# A nanobody against a peptidoglycan binding-like domain from Streptomyces

The target is the peptidoglycan binding-like domain-containing protein from Streptomyces.

Target sequence: MASFNLRSPHAIQEALKVLGFDPGPSDGIVGPKTRNAVKAYQGSKNLTADGIVGPITRKALAEDLRALGHDVTE

Starting nanobody, numbered sequentially from its first residue: QVQLQESGGGLVQAGGSLRLSCVASGRTSGLITIVWFRQAPGKERKFVAAIASTNAIYAESVKGRFTISRDNAKNTVHLQMNSLKPEDTAVYYCHSYDLSRGRDYWGKGTQVTVSS

Modelled complex:
């Protein structure tokens, strides 16, 4: 059971790992691996792949995680 | 110890179908979500589809052509791939991230080759 606060960089890193992307360590630090994982995720959803988790990307992550049975706050 | 094992890959002509299987063994209780990825030679690994209980999500490039499902055995996940195209050629991997242990597990992959 997991609950994700998608305002938290650590939770975004954990969310990306659940979805099979590699953000590097879940340390809350947005480095190159985390930005690249966000770009890869955005590409899979046909979103602008800018590596930035803005409102549109956060909503997409939330929808996917909820579809997979997780609790999510945005 | 957890092991993920893919099977069902092979050579198929464009327009054809293949069904991949991912079998999980060992201490599998923390493996809630199973994800399929694929990697073509010289390319980055790309997300294909994921399934938790019975709910599934898909990359846009495979929607309508691929279906991910769980078998009657709770430890097996399938990827039904229809209307295959040469760009689907890749090694397909199954993956799971155990949130409670902070560990991910990968299978060794199964080759899918789609000829034109």
């Amino acid at each position: 059971m997991a609950s994700f606060n998608l305002r938290s960089p650590h939770a975004i890193q954990e969310a990306l790992k659940v979805l099979g992307f590699d953000p590097g360590p879940s340390d809350g630090i947005v480095g190159p691996k985390t930005r690249n994982a966000v770009k890869a995720y955005q590409g899979s959803k046909n979103l602008t792949a800018d590596g930035i988790v803005g409102p549109i990307t956060r909503k997409a992550l939330a929808e996917d995680l909820r579809a997979l049975g997780h609790d999510v706050t945005e | 110890q957890v092991q993920l094992q893919e099977s069902g890959g092979g050579l198929v002509q464009a327009g054809g179908s293949l069904r991949l299987s991912c079998v999980a063994s060992g201490r599998t209780s923390g493996l809630i979500t199973i994800v399929w990825f694929r990697q073509a030679p010289g390319k980055e690994r790309k997300f294909v589809a994921a399934i938790a209980s019975t709910n599934a999500i898909y990359a846009e490039s495979v929607k309508g052509r691929f279906t991910i499902s769980r078998d009657n055995a709770k430890n097996t996940v399938h990827l039904q791939m229809n209307s295959l195209k040469p760009e689907d050629t890749a090694v397909y991997y199954c993956h799971s991230y155990d949130l409670s242990r902070g560990r991910d597990y990968w299978g060794k992959g199964t080759q899918v080759t789609v000829s034109s």

The structures and binding outcomes described here were all computed by a model; none was measured in a laboratory.

## CDR3 at the Glu14 helix, with CDR1 and CDR2 beside it

The first variant combined V35L in CDR1, I51V in CDR2 and Y97N in CDR3. The binder bearing these mutations was predicted to engage the target far less tightly than the best design so far, here the starting nanobody. As with any variant not predicted to bind better, its mutations were dropped. Val35 had rested on the target's Leu19, Ile51 had grazed its Leu68, and Tyr97 had hydrogen-bonded to its Glu14 while also touching Lys17 and Val18. With the mutations, the model could not settle on a placement for the binder. Asn97, shorter than Tyr, may have reached less of the helix, but the three changes cannot be separated.

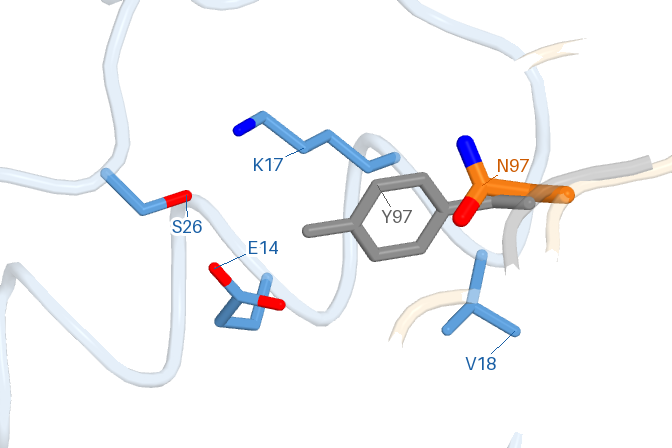
Y97N beside the target's Glu14, Lys17 and Val18, with the old side chain in gray, the new one in orange and the target's residues in blue. Here and below, any dashes link polar atoms that lie close in one sampled model; the description keeps to bonds found in a majority of the models.

The next variant carried N55D and A59R in CDR2 and Y97S in CDR3. Given these mutations, the model expected binding that was greatly diminished. In the starting nanobody, Asn55's side chain had hydrogen-bonded to the backbone of the target's Ala67, and Ala59 had lightly touched its Ser44. Again no reliable arrangement of the complex emerged, so the new contacts cannot be read. Ser97 is small, and probably could not cover the helix surface that Tyr97 had covered.

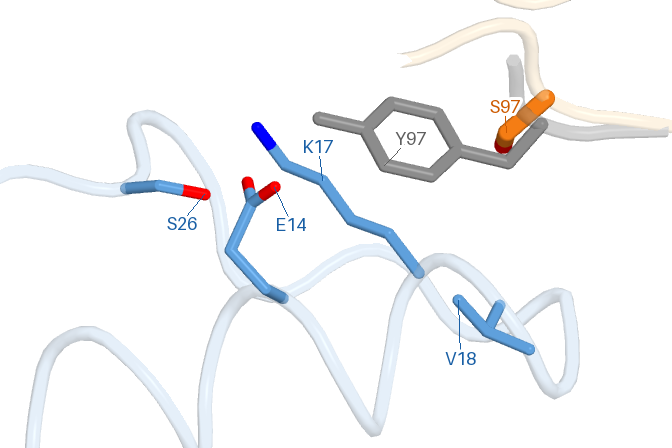
Y97S, overlaid on the earlier design's pose, near the target's Glu14, Lys17 and Val18.

## CDR2 over Leu68

A further variant changed two CDR2 residues, A52G and Y58I. What these mutations produced, where the target was concerned, was much tighter predicted binding, and both were carried forward. Ala52 had rested on the target's Leu68, which Gly52 only brushed. Tyr58 had made slight contact with the target's Lys45, and Ile58 made none that lasted. Meanwhile the binder's Thr33, in CDR1, gained contact with Leu68. Perhaps the smaller Gly left room for that approach, though neither mutation was tested alone.

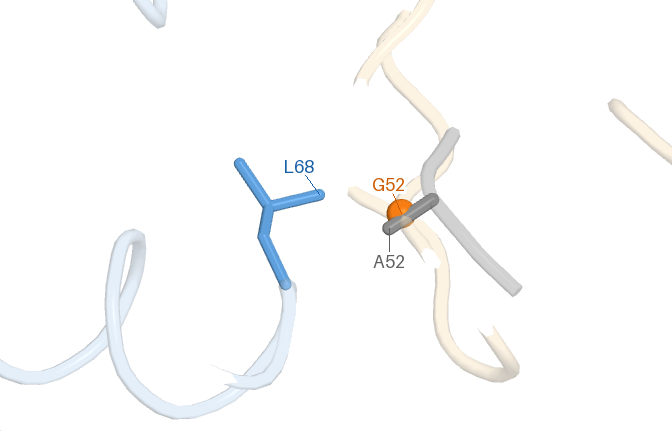
A52G facing the target's Leu68.

On this new background, a variant paired N55R in CDR2 with G102R in CDR3. The binder bearing both was predicted to engage the target less tightly than the best design so far. Arg55 kept the contact with the target's Ala67 that Asn55 had made. Arg102 lightly touched the target's His10 and Glu14, where Gly102 had touched nothing steadily. These contacts do not explain the loss.

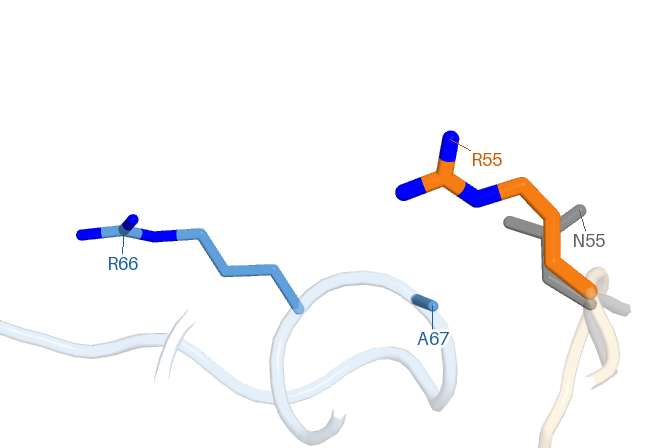
N55R near the target's Arg66 and Ala67.

Next came V35F in CDR1 with G52R in CDR2. Given this pair, the model expected binding that was greatly diminished. Val35 had lain against the target's Leu19 and Gly52 had brushed Leu68, but the mutated complex had no dependable pose. Both new side chains are much larger than the old ones, so crowding is a reasonable guess.

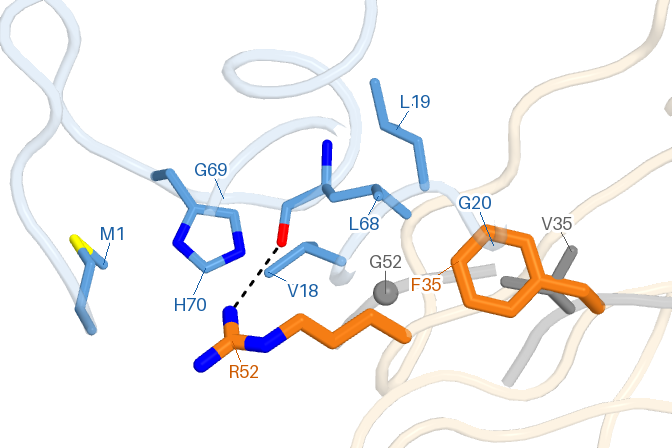
V35F and G52R near the target's Leu19, Leu68 and neighboring residues.

Another CDR2 variant joined S53D to I58Y, the latter restoring the starting residue. What the pair produced, where the target was concerned, was weaker predicted binding. Asp53 grazed the target's Leu68 just as Ser53 had, and Tyr58 regained its light touch on Lys45. Elsewhere, the binder's Phe47, Ala50 and Glu60 gained contact with the target's Ser44, Leu68 and Asn46, respectively. The contacts therefore offer no explanation for the drop.

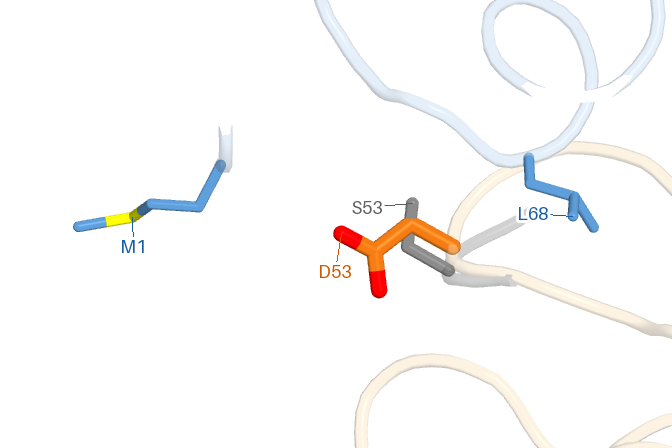
S53D near the target's Met1 and Leu68.

V35L then returned, this time alongside G52L. The binder bearing these mutations was predicted to engage the target far less tightly than the best design so far. Contacts with the target's Leu19 and Leu68 could no longer be traced, because the model found no trustworthy pose. Leu is bulkier than either Val or Gly, and may have fitted poorly at one or both positions.

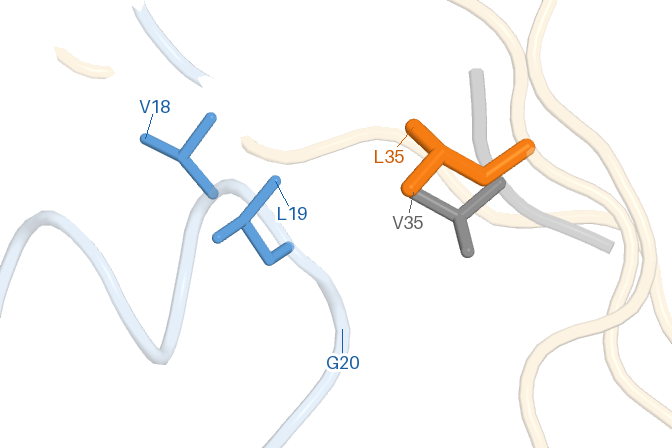
V35L near the target's Val18, Leu19 and Gly20.

The following variant held I51L and G52N, neighbors in CDR2. Given these mutations, the model expected binding that was greatly diminished, although this time the pose could be read. Asn52 touched the target's Met1 and Leu68, and its side chain hydrogen-bonded to Leu68's backbone. Leu51, however, lost Ile51's faint contact with Leu68. Farther away, the binder's Thr33 let go of the target's Val18, and its Leu99 let go of Glu14. The larger Asn may have gained its contacts at its neighbors' expense.

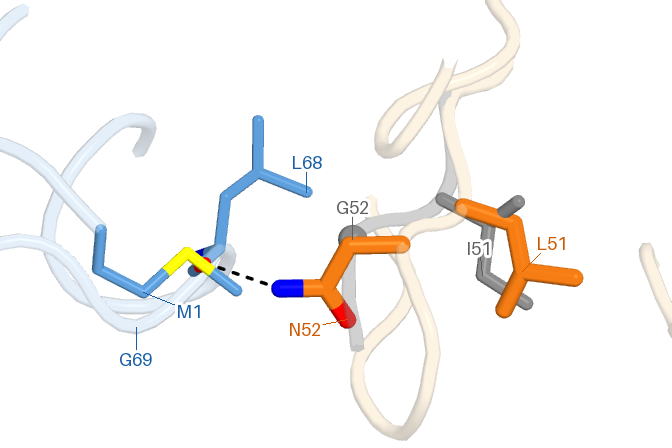
G52N and I51L near the target's Met1, Leu68 and Gly69.

## CDR3 along the helix

One variant put S53V in CDR2 and Y97R in CDR3. What they produced, where the target was concerned, was much weaker predicted binding. Arg97 replaced Tyr97's hydrogen bond with a salt bridge to the target's Glu14, but it also placed a positive charge close to the target's Lys17. Val53 brushed Leu68 much as Ser53 had. The binder's Ala50 and Glu60 gained contact with the target's Leu68 and Asn46, while its Leu99 lost Glu14. These changes do not account for so large a drop.

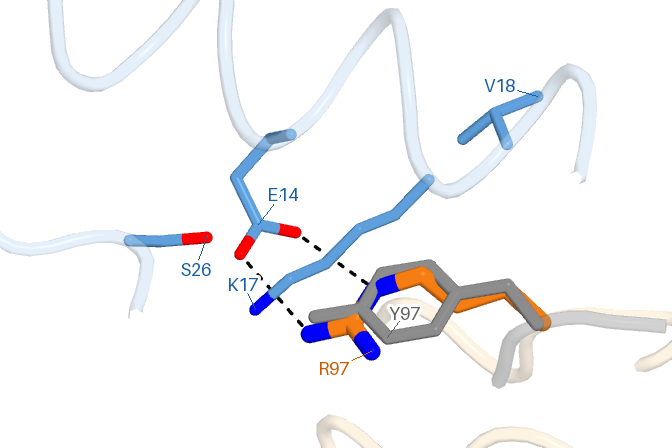
Y97R near the target's Glu14, Lys17 and Val18.

A three-part variant combined I57V in CDR2 with Y97F and L99F in CDR3. The binder bearing them was predicted to engage the target far less tightly than the best design so far. Ile57 had rested on the target's Asp64 and Leu68, and Leu99 on its Phe4, Glu14 and Val18. No convincing pose remained in which to follow them. Phe97 keeps an aromatic ring but lacks the hydroxyl group of Tyr, so losing the hydrogen bond to Glu14 may have contributed.

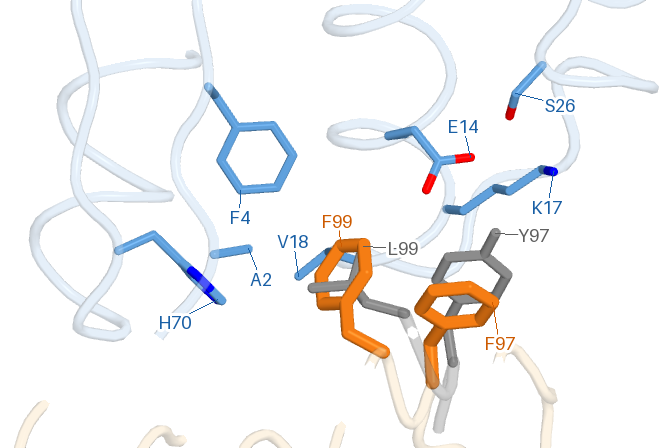
L99F and Y97F near the target's Phe4, Glu14, Lys17 and Val18.

## CDR1 and CDR2 around Leu68 and His70

N55R and G102R were then tried again, now with T33D in CDR1. Given the three mutations, the model expected binding that was improved, and all were carried forward. Asp33 kept Thr33's contacts with the target's Val18 and Leu68, and added contact and a hydrogen bond with its His70. Arg55 gained a backbone-to-backbone hydrogen bond with Ala67, Arg102 grazed His10 and Glu14, and the binder's Leu99 lost Glu14. Because N55R and G102R had been predicted to weaken binding without T33D, the gain points to Asp33, whose acidic side chain is a plausible partner for His.

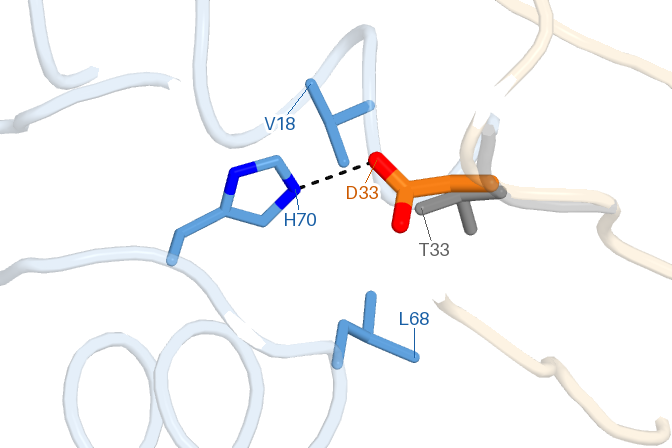
T33D near the target's Val18, Leu68 and His70.

The next variant set G52S in CDR2 beside R102G in CDR3, which restored the starting residue. What they produced, where the target was concerned, was much weaker predicted binding. Ser52 rested on the target's Leu68, its side chain hydrogen-bonding to that residue's backbone. Yet the binder's Asp33 lost contact with Leu68 and His70, and Ser53 lost a backbone-to-backbone hydrogen bond with Leu68. Even a small side chain at 52 may have disturbed its neighbors, though removing Arg102 could also have mattered.

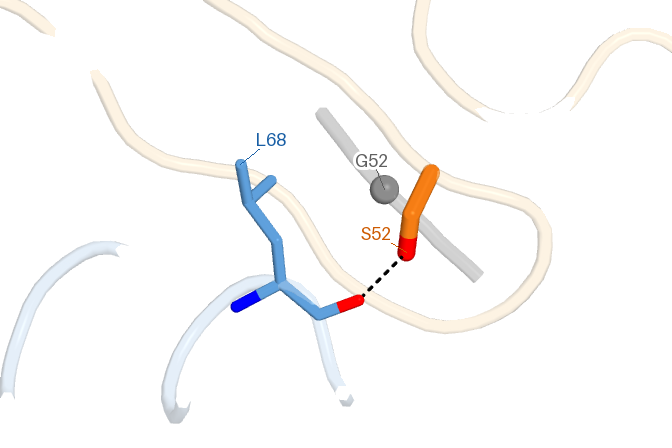
G52S facing the target's Leu68.

S53K and I57Q, both in CDR2, formed another variant. The binder bearing them was predicted to engage the target far less tightly than the best design so far. Ser53 had hydrogen-bonded to Leu68's backbone through both its own backbone and its side chain; Lys53 merely grazed that residue. Gln57 hydrogen-bonded to the target's Asp64 and touched Ala67, but gave up Leu68. The binder's Asp33 also lost contact with His70. Polar Gln was probably a poorer match than Ile for the greasy Leu68.

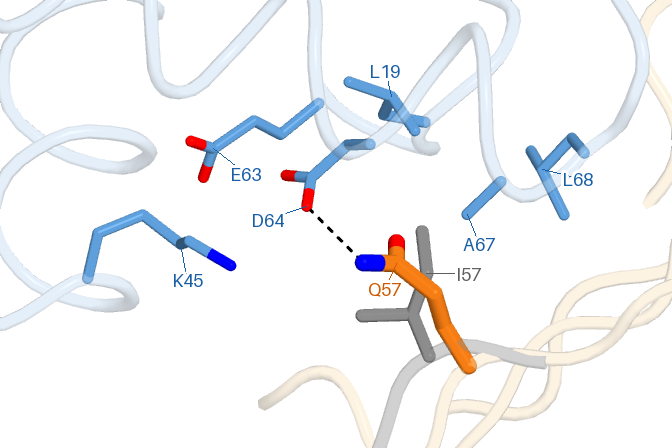
I57Q near the target's Asp64, Ala67 and Leu68.

A variant spanning all three loops carried V35M, R55I and Y97K. Given these mutations, the model expected binding that was greatly diminished. It offered no firm pose, so the fate of the contacts with the target's Leu19, Ala67 and Glu14 is unknown. Met is longer than Val, and may have been too large beside Leu19, but the other two changes could be equally to blame.

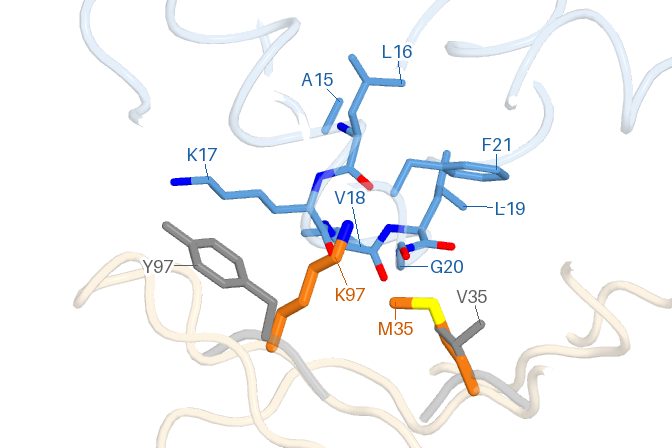
Y97K and V35M, overlaid on the earlier design's pose, near the target's Lys17, Val18 and Leu19.

T54L and I57N came next, both in CDR2. What they produced, where the target was concerned, was much weaker predicted binding. Thr54's side chain had hydrogen-bonded to the backbone of the target's Ala67, and Ile57 had rested on Asp64 and Leu68. The model could not place the mutated binder with confidence. Leu has no polar group with which to replace Thr54's hydrogen bond, a likely handicap.

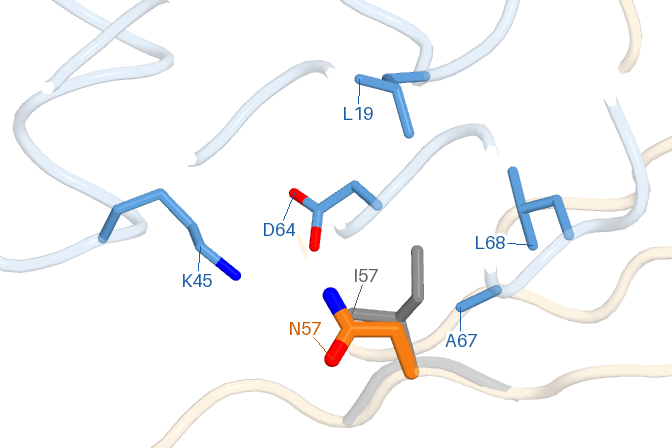
I57N, overlaid on the earlier design's pose, near the target's Asp64, Ala67 and Leu68.

## CDR2 and the rest of CDR3

Y97R was then revisited, with S53T in CDR2. The binder bearing both was predicted to engage the target about as tightly as the best design so far, which was kept unchanged. Thr53 preserved both of Ser53's hydrogen bonds to Leu68's backbone, probably because it too has a hydroxyl group. Arg97 again formed a salt bridge with the target's Glu14 near the like-charged Lys17, but no longer touched Val18.

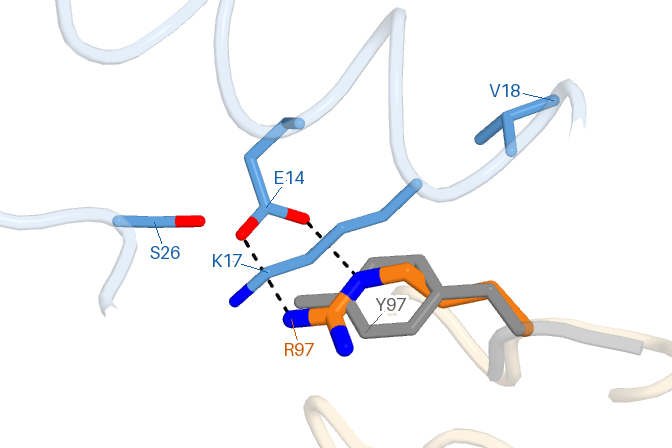
Y97R near the target's Glu14, Lys17 and Val18, in the variant that also carried S53T.

Another variant changed two CDR3 residues, S100E and D104S. Given this pair, the model expected binding that was improved, and both were carried forward. Neither position had steady contact with the target before or after. The binder's Leu99 did move, gaining the target's Ala2 while losing Phe4 and Val18, but that exchange does not explain the gain.

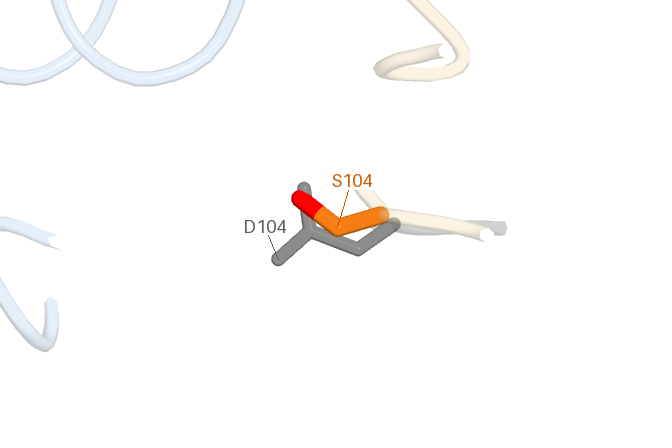
D104S, with no target residue close enough to be drawn.

T54D and R55I followed, side by side in CDR2. What they produced, where the target was concerned, was much weaker predicted binding. Thr54's side chain had been hydrogen-bonding to the backbones of the target's Ala67 and Gly69, and Arg55's backbone to that of Ala67. The modelled complex lost any clear pose. Asp swaps a neutral hydroxyl for a negative charge, and may not have sustained the same bonds.

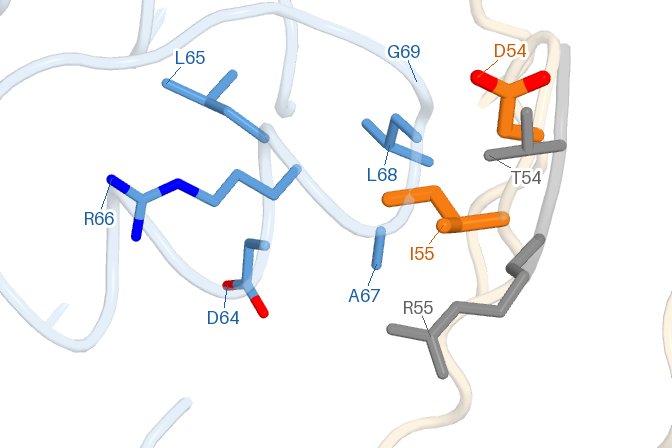
T54D and R55I, overlaid on the earlier design's pose, near the target's Ala67, Leu68 and Gly69.

The last variant paired D33M in CDR1 with H95Y in CDR3. The binder bearing them was predicted to engage the target far less tightly than the best design so far. Met33 still touched the target's His70, but lost the hydrogen bond and the contacts with Val18 and Leu68. Tyr95 kept His95's contact with Gly20 and added Lys17, including a side-chain hydrogen bond to its backbone. The binder's Thr54 lost its hydrogen bond to Ala67. Met cannot replace Asp's polar link to His70, which may be part of the cost.

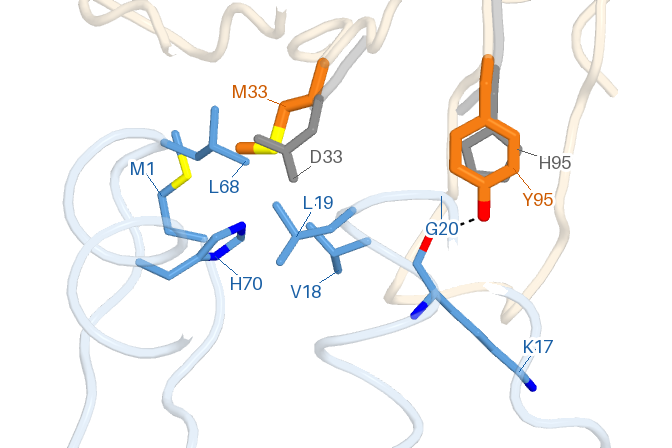
D33M and H95Y near the target's Lys17, Gly20, Leu68 and His70.

The overall best was therefore the design carrying T33D, A52G, N55R, Y58I, S100E, G102R and D104S, predicted to bind far more tightly than the starting nanobody.

Best design: QVQLQESGGGLVQAGGSLRLSCVASGRTSGLIDIVWFRQAPGKERKFVAAIGSTRAIIAESVKGRFTISRDNAKNTVHLQMNSLKPEDTAVYYCHSYDLERRRSYWGKGTQVTVSS

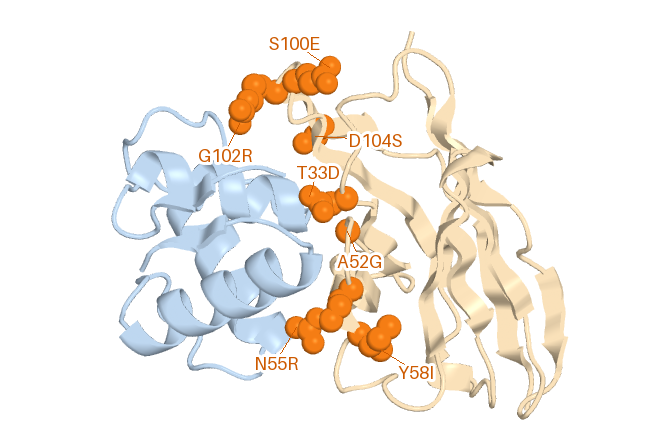
The whole complex, with the target in pale blue, the binder in pale orange and the side chains that differ from the start as orange spheres.

## What this target wants from a binder

The predictions favored an acidic side chain at binder position 33, facing the target's His70. This is the best-supported lesson, since adding T33D turned a losing pair into a winning trio.

Around the target's Leu68, they favored Gly at 52; every larger replacement tried on the improved design did much worse, though always with a companion mutation. Ser or Thr suited 53, Thr suited 54 for its side-chain hydrogen bonds, and Ile suited 57. Arg at 55 was accepted alongside Asp33, where its backbone bonded to Ala67.

Val was favored at 35, against Leu19: Leu, Phe and Met all accompanied much weaker predicted binding. Position 97 needed reach and a polar partner for Glu14. Tyr served well, and Arg matched it beside Thr53 but not beside Val53. Asn, Ser, Phe and Lys appeared only in much weaker variants. Arg102 added a salt bridge to Glu14 in the best design.

The predictions therefore advise against bulk at 35 and 52, polar replacements at 57 and short side chains at 97. Since most mutations were tested together, these remain leanings. The benefit of S100E and D104S has no explanation in the contacts.